User: The target is a bacterial DUF2971 domain-containing protein: MRLYHFTSQKYGLLALKQRRLKIARINELNDPFEFLGWNLRDKRVRAFMRNWKNERDREFGIVCFSRKWSHPMLWGHYAEKHHGMAIGFDVPDGNDTYHPVKYRRARLPAPSDREIISADVDDLLLTKFTAWRYESEYRCFSRLADSIHEGNLYFEAFTDELKPVEVIVGDRSTITRADLAEALGDALTHVTSYKARPAFGSFNVVRNKNDTLWR
The starting nanobody, numbered sequentially along its chain, is: EVKLVESGGGLVQPGGSLRLSCAASGFRVGTFSMAWYRQTPGKQRDLVADIKRNGSTDYGDSVKGRFTISRDNTKNTVYLQMNSLKPEDTAVYYCTARGPAPPRPLLEVESWGQGTQVTVSS

Co-folded model of the target and the binder:
């Protein structure tokens, strides 16, 4: 299946040049509702979640993808207000690494009659409020100890299991064809690239088929 | 169900070569950290080689330069190429997989095969 990673202009070019994606730390996630899928009125639940987040931030991180690239909110929220890019990856079939997010209207019930364990949190890691459904999100959870490590940053390498095949440059981007060709280098010559634009008749982002408008 | 099956062991003369295979089912080897361990009777299992999800590899000091770990994602198989074999390489060799990070707790614990015997003797 093909998954898209949205990123800024600068970090997108770096990711392609260095052939890796930055892993987001659990404590770096900017949605205040991330991992708050349980009812939090119970002090026991709040204390467990605080400790769990601190422990997991040291062990795992997240790389986020979308199944789609045409929704304008993806570009607005995740691609530097249409200045960035979407990188399309072919991943093998089977979901032992890339997990679809489930979208819900209400928070999940926490365990009330027994001790909470880490396995109870698994549904929370893949639960978002239904207002975010337009993302069609997939998550990869990466063990930090097994990742590329530079200072305080961690990365997932491009591999046969995460193969870049497509780059879609945002409508407002200043990325040139030469900038992209330099970042792709000799290793990524198979990657198809094109510029996006707003569709003329719908609220979608589409390929700009006029190649002369992208220098 | 996660399953690992080692094969390719046997009797070989010193200086010889063997290729061990670890066939996996229930998961894809390219998404896991995979390793080979070995054990002699009465001793703990020792790391021989590992291959991380990103393709990076590590080797035990006694086998570095002689053994090569690799994987074939299309065959869902991990290999250990063992060259310049010595009598001290005699052991049962085990393939292991460490599952992905949560939220996949079914693979949270290391999975092990049954092992394959390698005997290096003249």
């Amino acid at each position: 299946m093909r998954l898209y990673h949205f990123t800024s202009q600068k970090y997108g070019l770096l990711a392609l040049k260095q052939r890796r994606l930055k892993i987001a730390r659990i404590n770096e996630l900017n949605d205040p509702f991330e991992f708050l899928g349980w009812n939090l009125r119970d002090k026991r639940v709040r204390a467990f979640m605080r400790n769990w987040k601190n422990e997991r931030d040291r062990e795992f991180g997240i790389v986020c993808f979308s199944r789609k690239w045409s929704h304008p909110m993806l570009w607005g929220h995740y691609a530097e207000k249409h200045h960035g890019m979407a990188i399309g990856f072919d991943v093998p079939d089977g979901n032992d690494t890339y997990h679809p997010v489930k979208y819900r209207r209400a928070r999940l019930p926490a365990p009330s009659d027994r001790e909470i364990i880490s396995a109870d949190v698994d549904d929370l890691l893949l639960t978002k409020f239904t207002a975010w459904r337009y993302e069609s999100e997939y998550r990869c959870f990466s063990r930090l100890a097994d990742s590329i490590h530079e200072g305080n940053l961690y990365f997932e390498a491009f591999t046969d299991e995460l193969k870049p095949v497509e780059v879609i440059v945002g409508d407002r981007s200043t990325i040139t064809r030469a900038d992209l060709a330099e970042a792709l280098g000799d290793a990524l010559t198979h990657v198809t690239s094109y510029k996006a634009r707003p569709a003329f008749g719908s609220f979608n982002v589409v390929r700009n088929k006029n190649d002369t408008l992208w220098r | 169900e996660v399953k690992l099956v080692e094969s390719g062991g046997g009797l070989v003369q010193p200086g010889g070569s063997l290729r061990l295979s670890c066939a996996a089912s229930g998961f894809r080897v390219g998404t896991f950290s995979m390793a080979w361990y070995r054990q002699t009777p009465g001793k703990q299992r020792d790391l021989v080689a590992d291959i991380k999800r990103n393709g990076s590899t590590d080797y035990g000091d006694s086998v570095k330069g002689r053994f090569t770990i690799s994987r074939d994602n299309t065959k869902n198989t991990v290999y250990l190429q063992m060259n310049s074999l010595k009598p001290e390489d005699t052991a049962v060799y085990y393939c292991t997989a460490r599952g992905p990070a949560p939220p996949r707790p079914l693979l949270e614990v290391e999975s092990w095969g049954q092992g394959t015997q390698v005997t290096v003797s003249s």

Expert: All structures and binding effects discussed here are computed predictions, not measurements.

User: Identify the impact of R28S/R104I on this binder's binding strength.

Expert: Predicted binding strength decreases, so the start remains the baseline. The mutations remove positive charges from CDR1 and CDR3, but neither design has a reliable pose, so contacts cannot explain the drop.

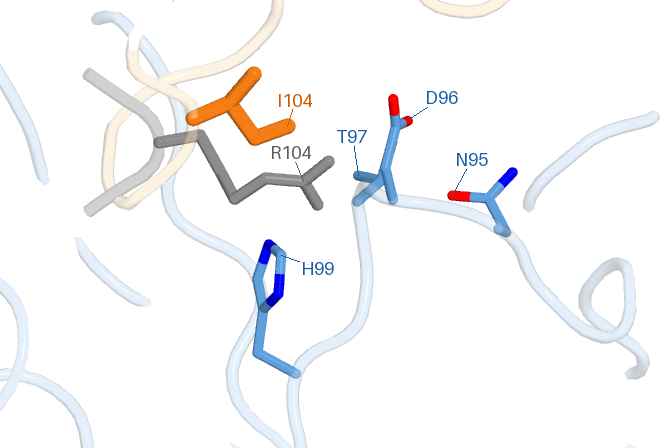
R104I near target N95, D96, T97 and H99, with the old side chain gray, the new one orange and target residues blue. Here and below, any dashes link polar atoms that lie close in one sampled model; the text counts only contacts that most of the models share.

User: How does P103G change affinity for the target?

Expert: It probably raises it, and this design becomes the baseline. The nanobody now takes a definite pose, although its G103 makes no consistent target contact. Replacing rigid proline with flexible glycine may let CDR3 settle against the target.

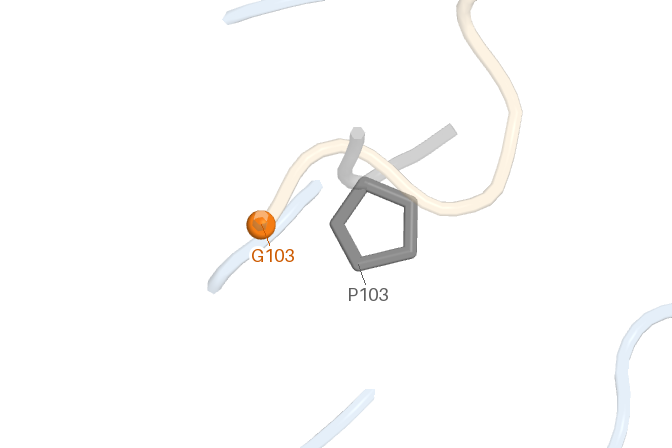
P103G, with the old binder laid onto the new pose and no target residue near enough to draw.

User: How is the thermodynamic favourability of binding affected by P102W/P105R?

Expert: It is predicted to fall sharply, and the baseline stays. In CDR3, P102 only grazes target D96, while P105 rests against target H99, D122 and F141. With a bulky ring and a long charged chain in their places, the pose becomes uncertain. Either mutation could be responsible.

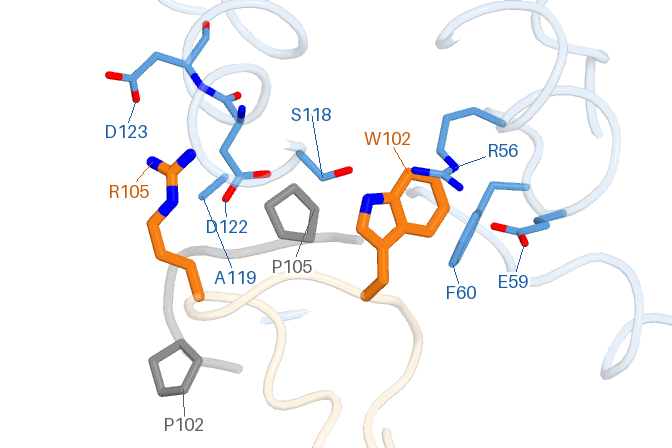
P102W/P105R laid onto the earlier pose, near target R56, E59, F60, S118 and D122.

User: What does G30Y/P100L do to binding strength?

Expert: Modelled binding strength increases, and both mutations carry forward. In CDR1, G30 only brushes target E161, whereas Y30 lies against target P92 and E161 and hydrogen-bonds to N95. In CDR3, position 100 trades a marginal contact with target D96 for packing against F60, F141, S142 and R143, a partly aromatic patch suited to leucine. Binder R53 and N73 also gain hydrogen bonds, while R28 loses its salt bridge to target E161. This design cannot separate the two mutations' contributions.

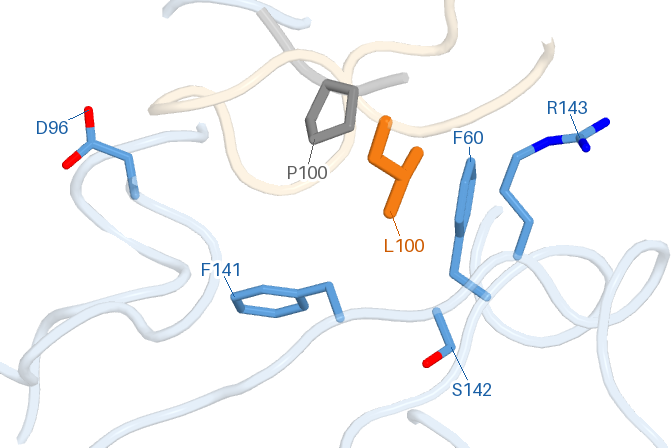
P100L with target F60, D96, F141, S142 and R143.

User: How does L100G change affinity?

Expert: It probably lowers it greatly, so leucine stays. Glycine has no side chain to cover target F60, F141, S142 and R143, and no dependable pose remains. This suggests that binder L100 is a hydrophobic anchor.

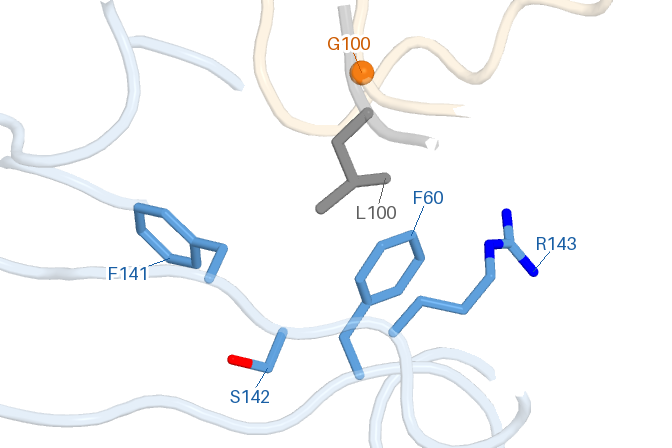
L100G with target F60, F141, S142 and R143.

User: How does Y30V/P105N affect the favourability of binding?

Expert: It goes down in the prediction, and the baseline holds. Binder V30 keeps contact with target E161 but loses P92 and the N95 hydrogen bond. Binder P105 sits against target D122, L125, L126 and F141, whereas N105 merely skims D122. A polar amide seems ill suited to that mostly hydrophobic surface, though both mutations remove contacts.

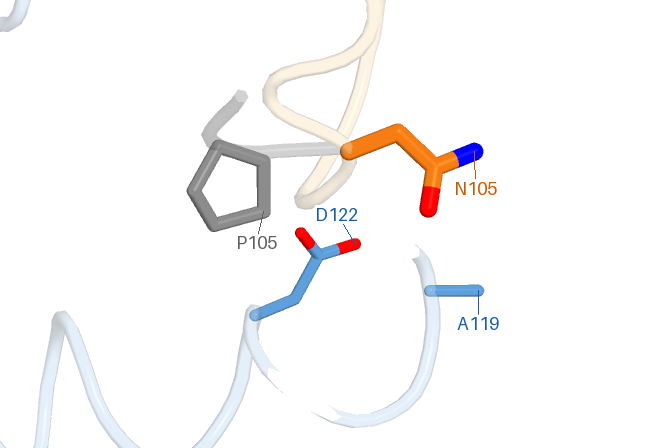
P105N near target A119 and D122, with the old binder laid onto the new pose.

User: Identify the impact of E108D on binding strength.

Expert: Predicted binding strength is essentially unaffected, and the baseline keeps E108. Both acids at this CDR3 position touch target F60 and form a salt bridge with R143. The shorter aspartate loses packing against R143 but also avoids the like charge of target E59, so the effects may cancel.

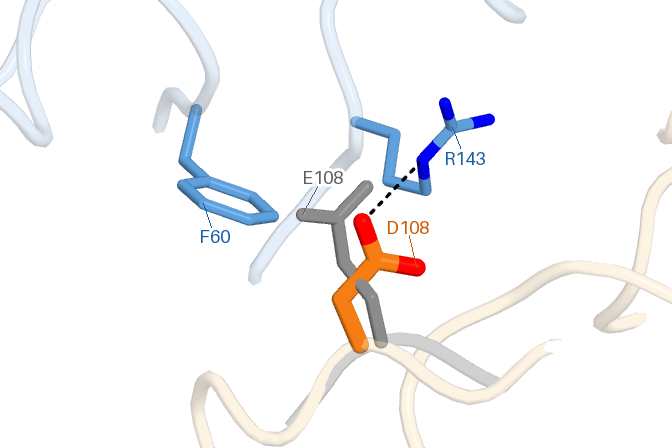
E108D with target F60 and R143.

User: How does T31S/N54R change affinity for the target?

Expert: It probably lowers it, so neither is kept. In CDR1, T31 lightly touches target N95 and T97, and serine reaches only T97. In CDR2, position 54 moves from target A157 to I148, while binder R53 loses its hydrogen bond to target S147. A second long, positive side chain may disturb this loop, but its effect is not isolated.

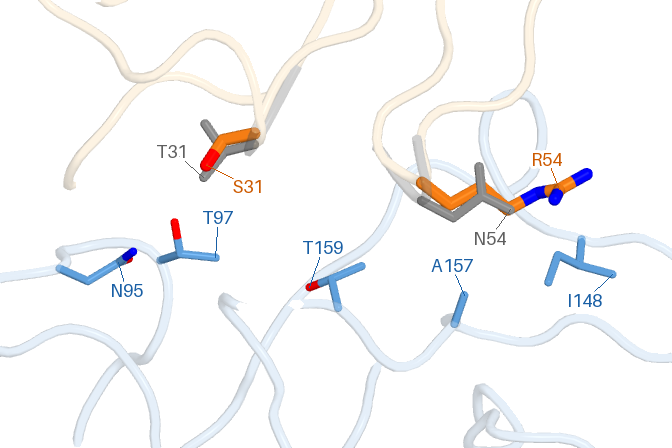
T31S/N54R with target N95, T97, I148, A157 and T159.

User: How is the thermodynamic favourability of binding affected by L100V/R104F?

Expert: It is computed to drop steeply, leaving the baseline in place. The binder can no longer be placed reliably. Valine may be too short for the patch around target F60 and F141, and phenylalanine cannot replace the salt bridge from binder R104 to target D122. Either or both could matter.

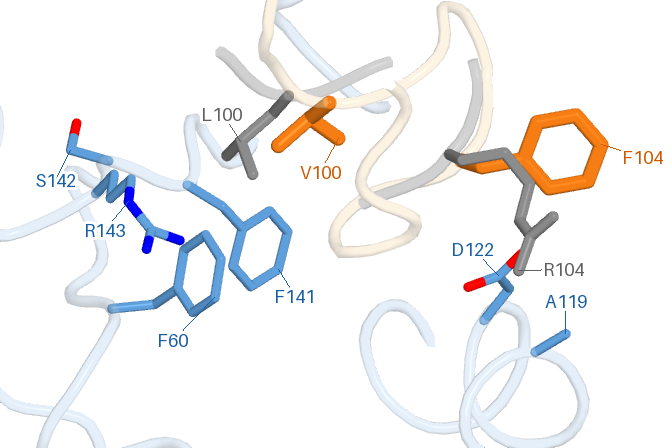
L100V/R104F with target F60, A119, D122, F141, S142 and R143.

User: What is the impact of L100F on binding strength?

Expert: Binding is predicted to weaken, so L100 is retained. Phenylalanine meets the same target residues as leucine, but binder P105 exchanges target D122 for H99, and binder L106 loses target R56. The larger, stiffer ring may displace the rest of CDR3, suggesting that shape matters here as well as hydrophobicity.

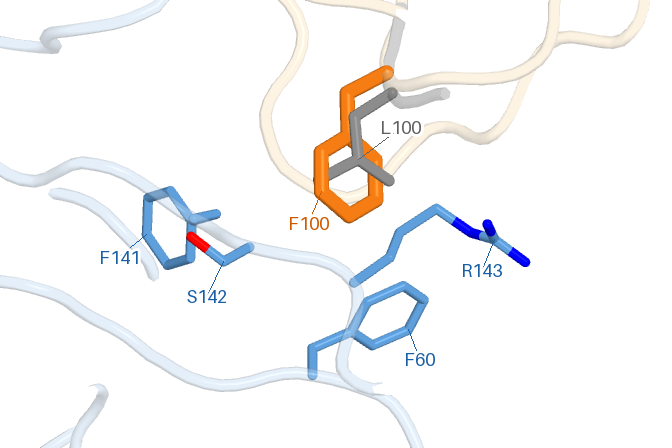
L100F with target F60, F141, S142 and R143.

User: How does Y30G/N54S change affinity?

Expert: It probably raises it, giving a new baseline. Restoring glycine gives up the tyrosine's contacts with target P92 and N95, but binder R28 now lies against target P92, forms a salt bridge with D96 and hydrogen-bonds to T97. Binder position 54 shifts from target A157 to I148. Removing the ring may make room for R28, although the serine could also contribute.

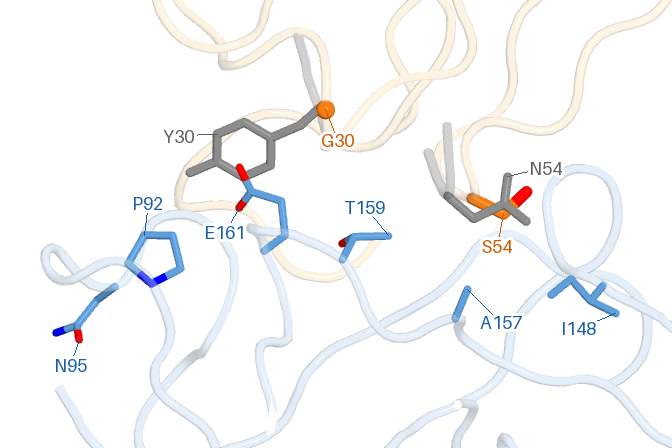
Y30G/N54S with target P92, N95, I148, A157, T159 and E161.

User: What happens to the favourability of binding with K52V/S54F?

Expert: It is expected to go down substantially, and neither mutation carries forward. In CDR2, valine loses K52's faint contact with target D146. Binder F54 spreads over target S147, I148 and A157, yet binder R28 loses its links to target D96 and T97. The ring may shift the binder at the cost of those polar contacts, though losing the lysine could matter too.

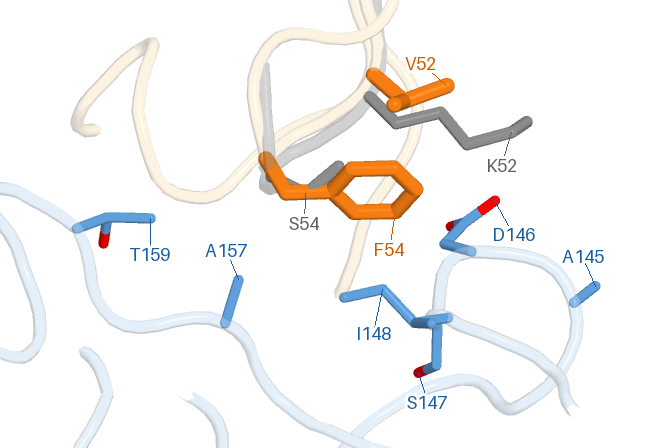
K52V/S54F with target D146, S147, I148 and A157.

User: Identify the impact of L106R on binding strength.

Expert: Computed binding strength decreases sharply, so the baseline stands. L106 in CDR3 nestles among target W52, R56, F60, L125 and F141. Arginine keeps only the L125 packing and brings positive charge near target R56. It gains a salt bridge to target D122 and a hydrogen bond to the S118 backbone, but these apparently cannot repay the lost hydrophobic contact. Binder R28 and R53 also lose polar contacts.

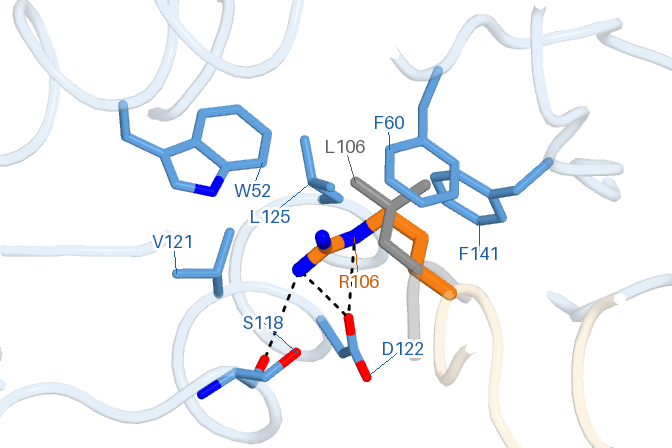
L106R with target W52, F60, S118, D122, L125 and F141.

User: How does R28V/E108D change affinity for the target?

Expert: It probably lowers it, and the baseline is unchanged. Binder R28 forms salt bridges with target D96 and E161, hydrogen-bonds to T97 and touches P92, while valine only rests against E161. Binder D108 keeps the salt bridge to target R143. Since E108D alone is about neutral on an earlier baseline, R28V is the likelier cause.

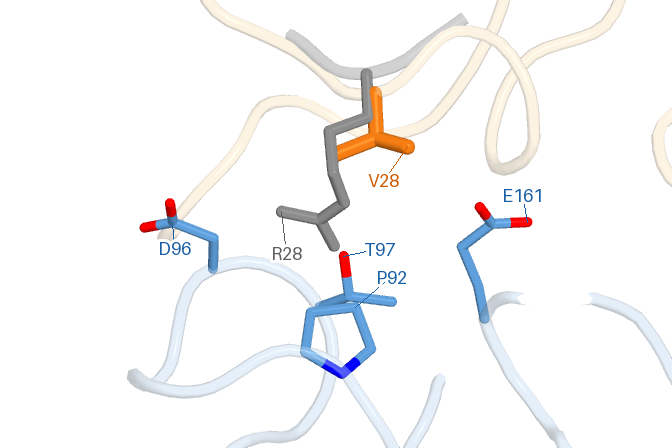
R28V with target P92, D96, T97 and E161.

User: How is the thermodynamic favourability of binding affected by A101T?

Expert: It is predicted to stay about the same, and A101 is kept. Alanine and threonine both just graze target D96, so this CDR3 side chain appears to contribute little.

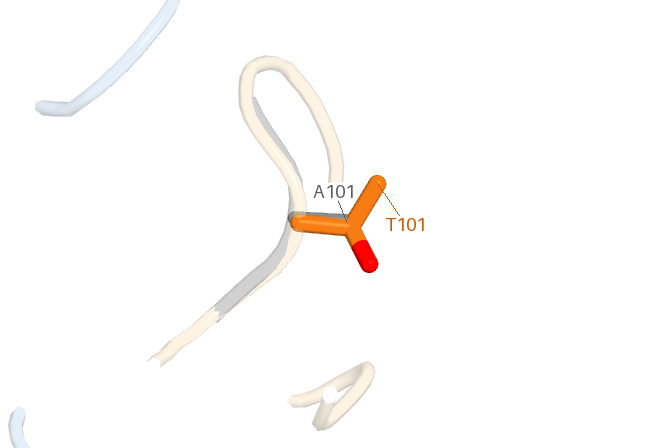
A101T, with no target residue near enough to draw.

User: Which design ranks best overall, and what does this target want from a binder?

Expert: The best carries N54S/P100L/P103G, with a confidently modelled interface and far better predicted binding than the start. Its sequence is: EVKLVESGGGLVQPGGSLRLSCAASGFRVGTFSMAWYRQTPGKQRDLVADIKRSGSTDYGDSVKGRFTISRDNTKNTVYLQMNSLKPEDTAVYYCTARGLAPGRPLLEVESWGQGTQVTVSS

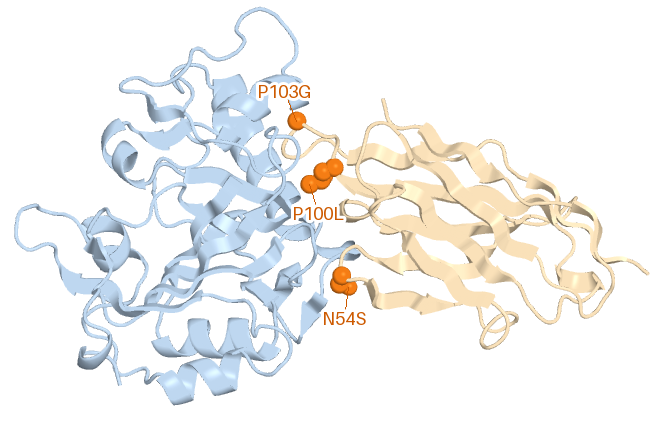
The whole final complex, with the target pale blue, the binder pale orange and the side chains that differ from the start as orange spheres.

The predictions favor a hydrophobic CDR3 core, with binder L100, P105 and L106 covering the target surface around W52, F60, L125, L126 and F141. Leucine fits best among the residues tried at 100. Glycine is preferred to proline at 103, perhaps for flexibility, and in this design its backbone hydrogen-bonds to that of target D96.

Around the core, they favor complementary charges: binder R28 against target D96 and E161, R53 against target E156, R104 against target D122, and either acid at 108 against target R143. Small residues at binder positions 30 and 54 also appear suitable, though that evidence comes from paired mutations.

The clearest things to avoid are glycine or phenylalanine at 100 and arginine at 106. Designs that replace binder R28, R104 or P105, or put a large side chain at 54, are also predicted to bind less well, although each includes a second mutation.